User: The target is phosphoribosyl-ATP pyrophosphatase from Pseudomonas putida: MSDTLNRLAEVLEERKQAAPDSSYVASLYHKGLNKILEKLGEESVETIIAAKDAQISKDYSDVIYETADLWFHSLVMLSALGQHPQAVLDELERRFGLSGHDEKAARQPSA

The starting design is a 71-residue minibinder: QTLKRKMRKLRRRVFRHFRWKFFEGGGPRFDPDFFEDIDNAPDEEFLELGKEFAKKYGQEEVFEKYLKILQ

The two are predicted to dock like this:
């Protein structure tokens, strides 16, 4: 999983310098952050719809596809803002690896 | 209602296919303006525009497969 995200982040970084007609991602960078955010919002709604459909059909393939599209556009957004997905993974690991006491100390400023 | 849900699913499958096809590289040059036009097209226009886009990139067989969603 983390290897896939690292490889994807490398591809996304490379596409920043590509011509807009060379890939879907290059076209998104050319159109700008607002367009990327529009696609991210769309994918969140499509993921919700796919999840509700799967409850009835018991076919989960669409929710997996839409979740992948949601993660993908989230990574494009992060890359456009100069952020690597490792920063998100570090935050999630902080939550899993910290005790309740350690987490509270890390967030509260010293008084 | 049912047809509208099938059209949404069809559109999602088609866009997912082409996003992936033009993500890996190595294919024909991507036409982002045409892709945007299809993405924004109303349902009654999508079938013709999607077919034309698929034809442009030699993907007619894949598009016909996805059209079965409407059946």
């Amino acid at each position: 999983m983390s290897d896939t995200l690292n490889r994807l982040a490398e591809v996304l970084e490379e596409r920043k310098q590509a011509a807009p007609d060379s890939s879907y991602v290059a076209s998104l960078y050319h159109k700008g952050l607002n367009k990327i955010l529009e696609k991210l919002g769309e994918e969140s709604v499509e993921t919700i719809i796919a999840a509700k459909d799967a409850q009835i059909s018991k076919d989960y393939s669409d929710v997996i596809y839409e979740t992948a599209d949601l993660w993908f556009h989230s990574l494009v957004m992060l890359s456009a803002l100069g952020q690597h997905p490792q920063a998100v993974l570090d935050e999630l690991e902080r939550r899993f690896g910290l005790s309740g006491h350690d987490e509270k100390a890390a967030r509260q400023p010293s008084a | 209602q049912t047809l509208k849900r099938k059209m949404r699913k069809l559109r999602r499958r088609v866009f997912r296919h082409f996003r992936w096809k033009f993500f890996e590289g190595g294919g024909p040059r991507f036409d982002p303006d045409f892709f945007e036009d299809i993405d924004n097209a109303p349902d009654e226009e999508f079938l013709e525009l999607g077919k034309e886009f698929a034809k442009k990139y030699g993907q007619e067989e894949v598009f016909e497969k996805y059209l079965k969603i409407l059946q």

What is the site like?

Model: It is mostly helical. The target offers an acidic stretch including E43, E46, D53, D62, E66 and D69, a hydrophobic patch of L8, V11, V25 and F72, a loop around D21, and the lysines K31, K35 and K39. All structures and binding effects here are computed, not measured.

User: Binder R16, in the first helix, forms salt bridges with target D62, E66 and D69 and rests against Y65. Does the binder attach better after R16I?

Model: No, it is predicted to attach less well. No reliable pose emerges, probably because isoleucine cannot pair with those acids. The starting design stays.

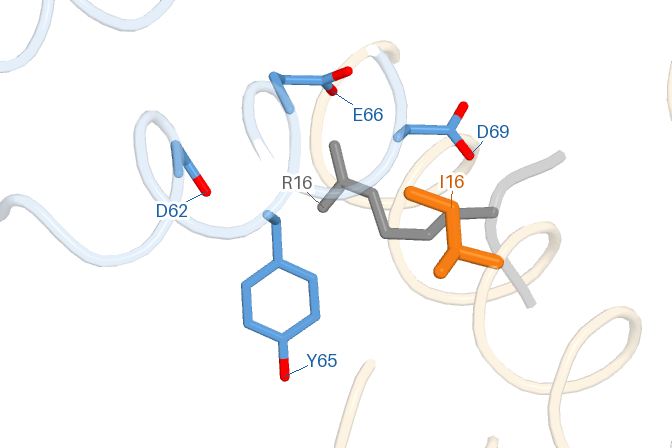
R16I near target D62, Y65, E66 and D69, with the old side chain gray, the new one orange and target residues blue. The close-ups each come from a single predicted structure, whose polar contacts are dashed; the text follows the consensus of the predictions, so the two can differ.

User: Binder R5, in the first helix, pairs with target D53, and loop residue R29 with target D21. Does R5N+R29H bind more tightly than the start?

Model: No, about as tightly in the prediction, so it is not kept. N5 has no steady partner and H29 only grazes target D21, suggesting that those salt bridges contribute little.

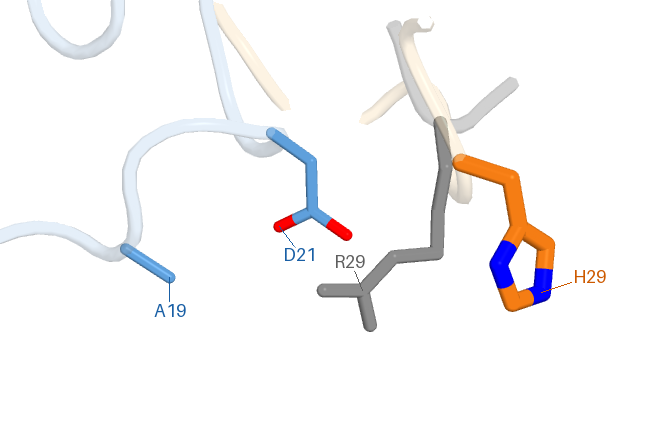
R29H beside target A19 and D21.

User: Binder K9, in the first helix, pairs with target D62, while P32, in the second, touches target D21 and S27. Is K9R+P32V better, worse or a tie?

Model: Slightly better, as modelled, making it the best design so far. R9 keeps the salt bridge and V32 still touches target S27. The contacts do not clearly explain the gain.

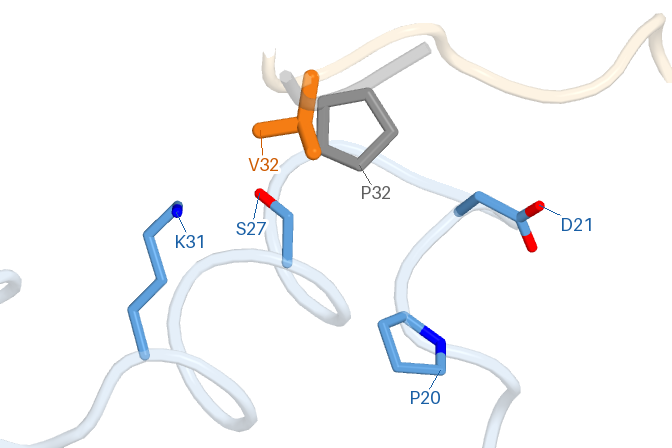
P32V with target P20, D21, S27 and K31.

User: Binder R19, in the first helix, pairs with target E43 and hydrogen-bonds to Y24. Binder D39, in the second, pairs with target K39. Is R19Y+D39W harmful or helpful?

Model: Very harmful, by the prediction, and it is dropped. The binder has no dependable placement, perhaps because neutral rings replace both charged partners.

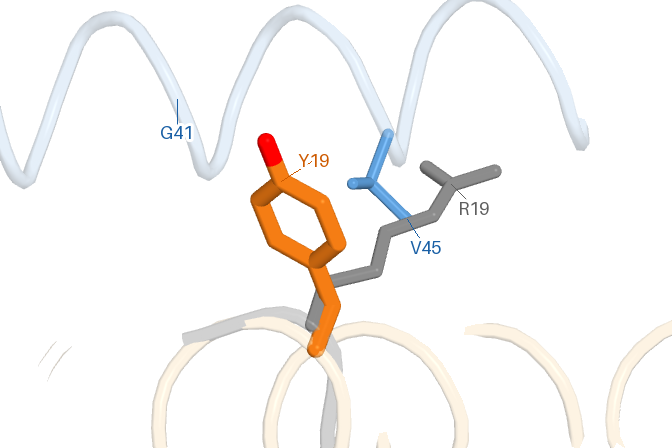
R19Y near target G41 and V45, with the old binder overlaid on the new pose.

User: Binder F15, in the first helix, has no steady target contact. Loop residue F30 bonds to target D21 backbone to backbone and lies against D21, S23, Y24 and S27. What happens with F15L+F30L?

Model: Predicted binding improves greatly, and this becomes the best design so far. L15 also lacks steady contact, while L30 keeps the backbone bond but sheds the packing. Smaller side chains may let the binder settle better, though neither mutation can take the credit alone.

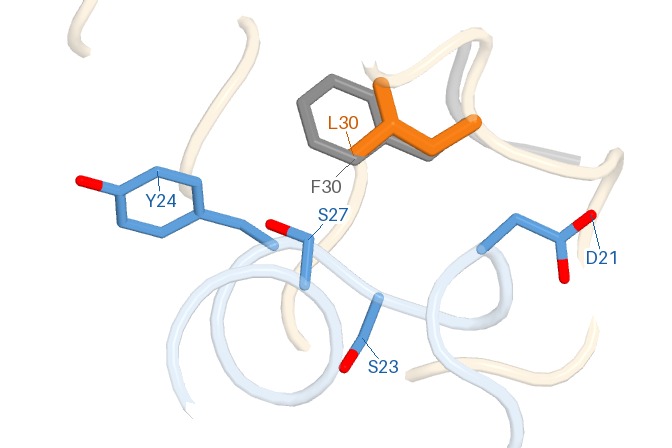
F30L beside target D21, S23, Y24 and S27.

User: Binder R12, in the first helix, pairs with target E43, E46, E66 and D69, and binder R19 with target E43. Does R12N+R19F attach better?

Model: No, it is predicted to attach far less well, with no trustworthy pose. Removing both positive charges probably leaves the acidic stretch poorly matched.

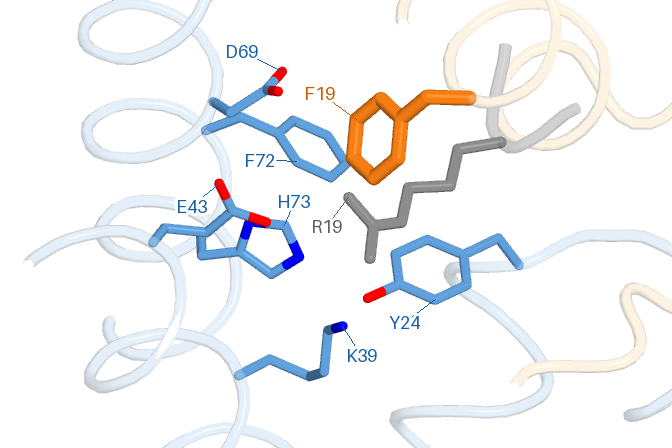
R19F among target Y24, K39, E43, D69, F72 and H73.

User: Binder R12 and R16 share target E66 and D69. Does R12K+R16L bind more tightly than the best design so far?

Model: No, far less tightly in the prediction, and its placement is uncertain. Leucine removes a charge, as R16I does, and lysine may not span the acids as arginine can.

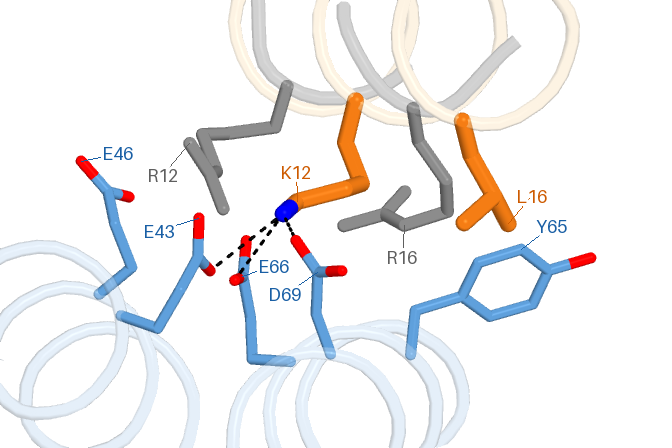
R12K+R16L facing target E43, E46, Y65, E66 and D69.

User: Binder F22, ending the first helix, shares a backbone hydrogen bond with target Y24. Binder E36, in the second, pairs with target K31 and K35. Is F22I+E36D better, worse or a tie?

Model: Far worse, as computed. I22 loses that bond, and D36 reaches only target K31. A branched residue may disturb the helix end, or aspartate may be too short.

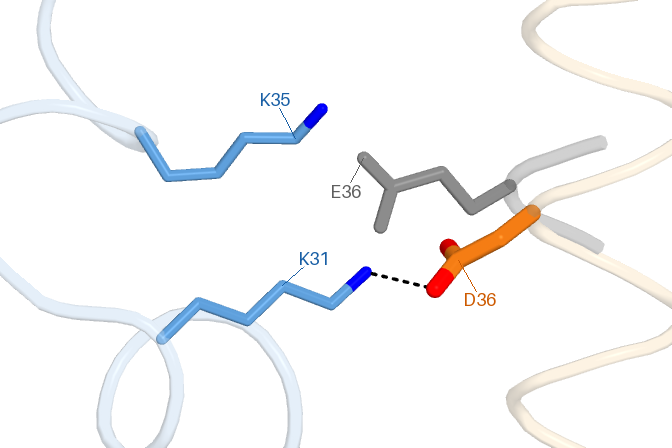
E36D with target K31 and K35.

User: Binder F23, in the loop, nestles against target L8, V11, V25 and F72, with a backbone hydrogen bond to R15. Is F23Q harmful or helpful?

Model: Very harmful, the prediction suggests, leaving no reliable pose. Polar glutamine is probably a poor substitute for a ring on this hydrophobic patch.

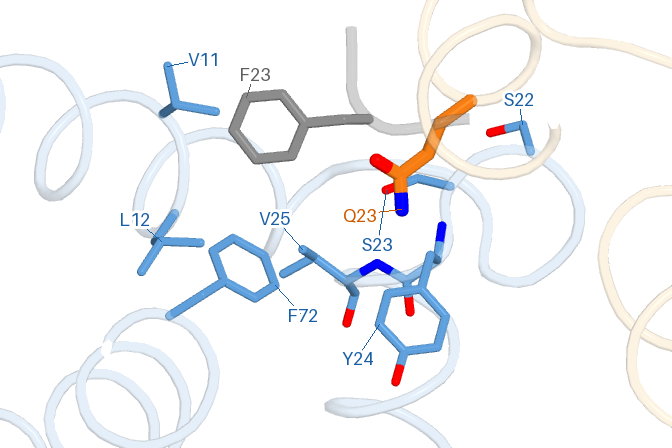
F23Q near target V11, L12, V25 and F72.

User: In the binder's loop, G25 brushes target R15 and S22, and L30 bonds to the backbone of target D21. What happens with G25D+L30M?

Model: Predicted binding gets much weaker, and the binder cannot be placed with confidence. The loop may need glycine's flexibility, although methionine could also be responsible.

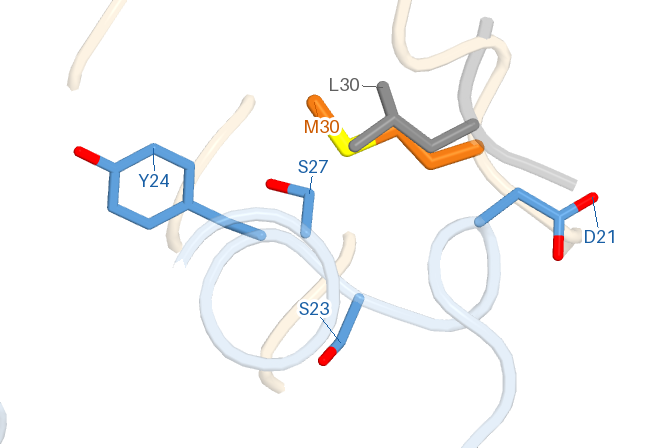
L30M beside target D21, S23, Y24 and S27.

User: Binder V32 touches target D21 and S27, and binder E36 pairs with target K31 and K35. Does V32T+E36Y attach better?

Model: No, it is expected to attach far less well, with no convincing pose. Tyrosine lacks the charge to pair with those lysines, a plausible cause, but threonine's share is unknown.

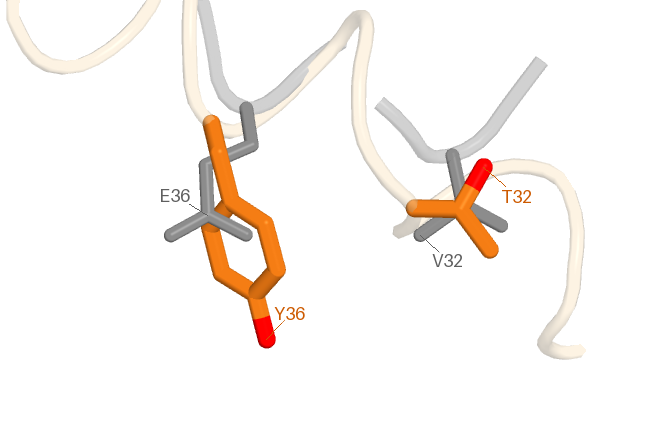
V32T+E36Y, with the old binder overlaid on the new pose and no target residue close enough to draw.

User: Binder R9 pairs with target D62, and binder L30 holds the backbone of target D21. Does restoring the original residues with R9K+L30F give tighter binding?

Model: No, predicted binding is weaker. K9 keeps the salt bridge and F30 regains packing against target D21, S23 and Y24, but binder R12 loses target E46. The bulkier ring may shift the binder at a cost elsewhere.

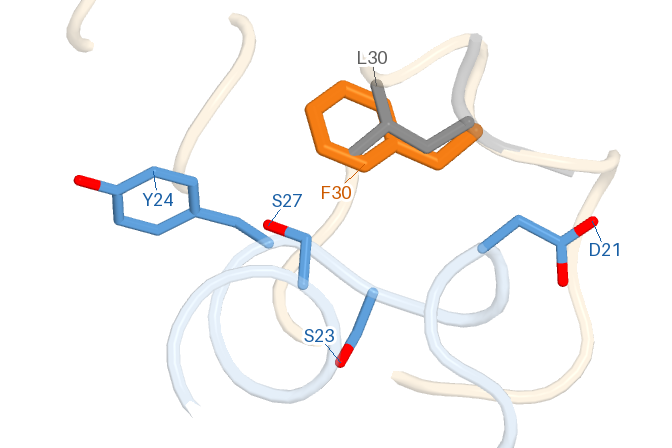
L30F with target D21, S23, Y24 and S27.

User: Binder F23 covers the hydrophobic patch, and V32 touches target D21 and S27. Is F23E+V32I better, worse or a tie?

Model: Far worse, as modelled. E23 gains a salt bridge to target R15 and nearby hydrogen bonds but leaves target L8, V11 and F72, while I32 retains only target S27. Polar contacts seem unable to replace that hydrophobic packing.

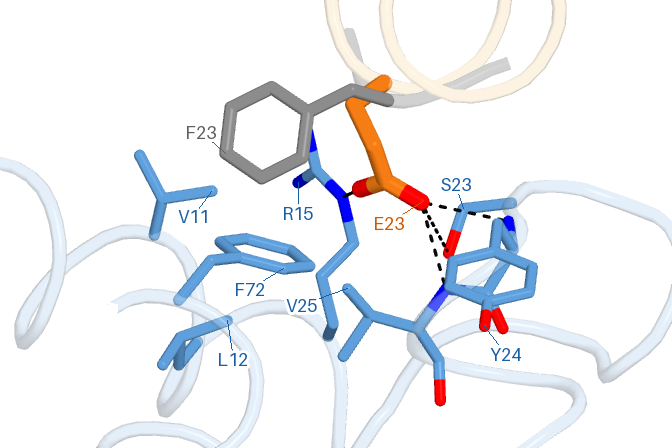
F23E among target V11, R15, S23, Y24, V25 and F72.

User: Binder F22 holds the backbone of target Y24, next to binder F23 on the patch. Is F22N+F23Y harmful or helpful?

Model: Very harmful, going by the prediction. N22 bonds to the backbone of target S22 and Y24, and Y23 stays on the patch, bonding to the backbone of target L8. Burying a hydroxyl may be costly, or the ring at binder position 22 may matter.

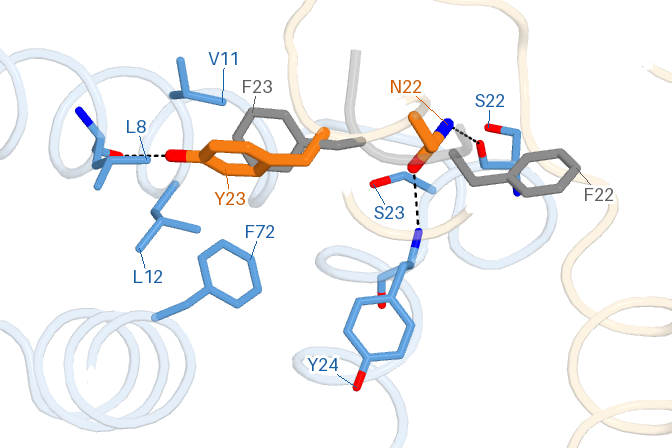
F22N+F23Y near target L8, V11, S22, Y24 and F72.

User: Binder R19 meets target E43 and Y24, and binder R29 pairs with target D21. What happens with R19K+R29K?

Model: Nothing really; predicted binding is roughly unchanged, and the mutant is not kept. The lysines preserve the salt bridges, though K19 lacks the hydrogen bond to target Y24. Positive charge seems sufficient here.

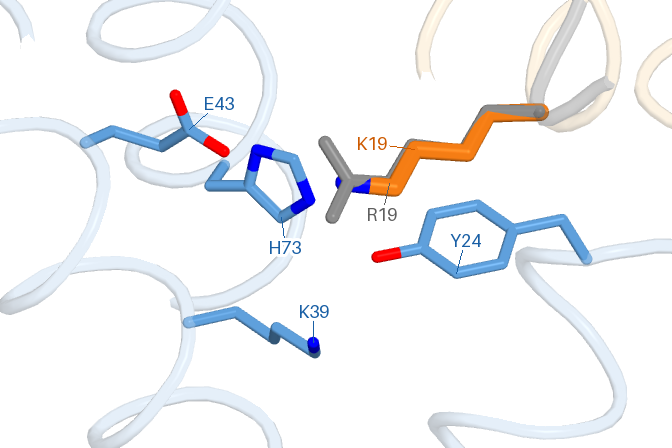
R19K with target Y24, K39, E43 and H73.

User: Binder R12 pairs with target E43, E46, E66 and D69, and binder D39 with target K39. Does R12H+D39W attach better?

Model: No, it is predicted to attach far less well, and its pose is unreliable. Histidine is shorter and mostly neutral, and tryptophan is uncharged, so lost salt bridges at either position could explain it.

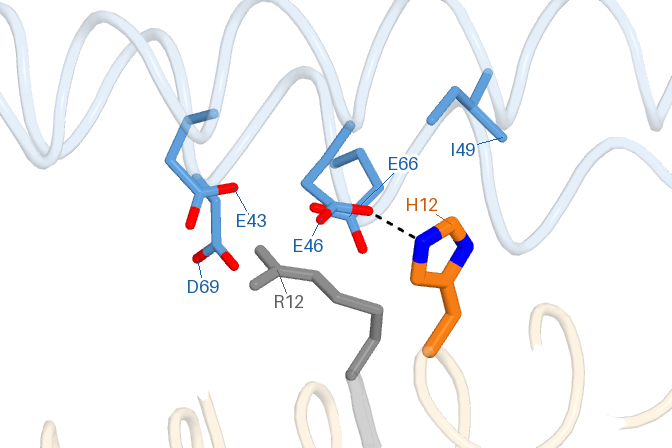
R12H facing target E43, E46, I49, E66 and D69.

User: Binder K21, late in the first helix, has no steady target contact. Does K21F bind more tightly than the best design so far?

Model: Yes, slightly more tightly in the prediction, so it is kept. F21 has no steady contact either, although binder L30 now rests against target D21. The effect is probably indirect.

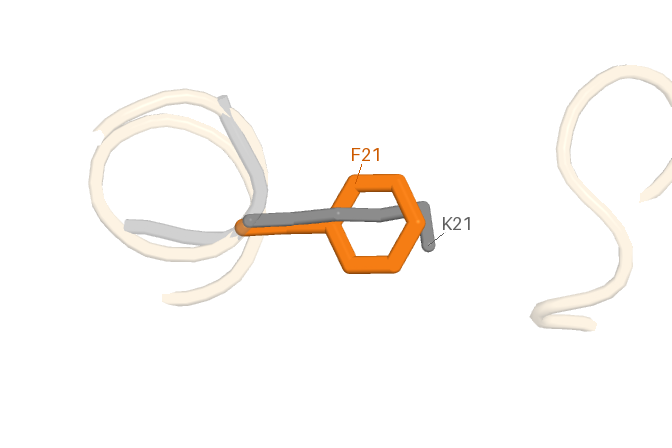
K21F, with no target residue close enough to draw.

User: Which design is best overall?

Model: The one carrying K9R+F15L+K21F+F30L+P32V: QTLKRKMRRLRRRVLRHFRWFFFEGGGPRLDVDFFEDIDNAPDEEFLELGKEFAKKYGQEEVFEKYLKILQ

It is predicted to bind far better than the start, with moderate confidence in the modelled interface.

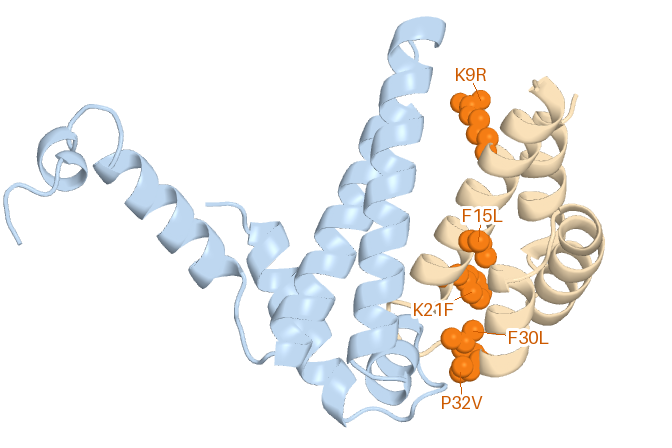
The whole final complex, with the target pale blue, the binder pale orange and side chains that differ from the start as orange spheres.

User: What does this target want from a binder?

Model: The predictions favor a positively charged helix along the target's acidic stretch, with arginines at binder positions 12 and 16 and arginine or lysine at 19. They also favor phenylalanine at 23, against target L8, V11, V25 and F72. Single mutations support binder R16 and F23, while the case for 12 and 19 rests on pairs.

Paired mutations also suggest keeping binder F22 and G25, leucines at 15 and 30, and the acids E36 and D39 opposite the target's lysines. Binder R9 with V32 adds a little, as does F21, and the salt bridges from binder R5 and R29 seem dispensable.

The predictions disfavor removing charge from the middle of the first helix, putting polar groups on the hydrophobic patch, and swapping the binder's acids at 36 and 39 for aromatic rings, though those swaps appear only alongside other mutations.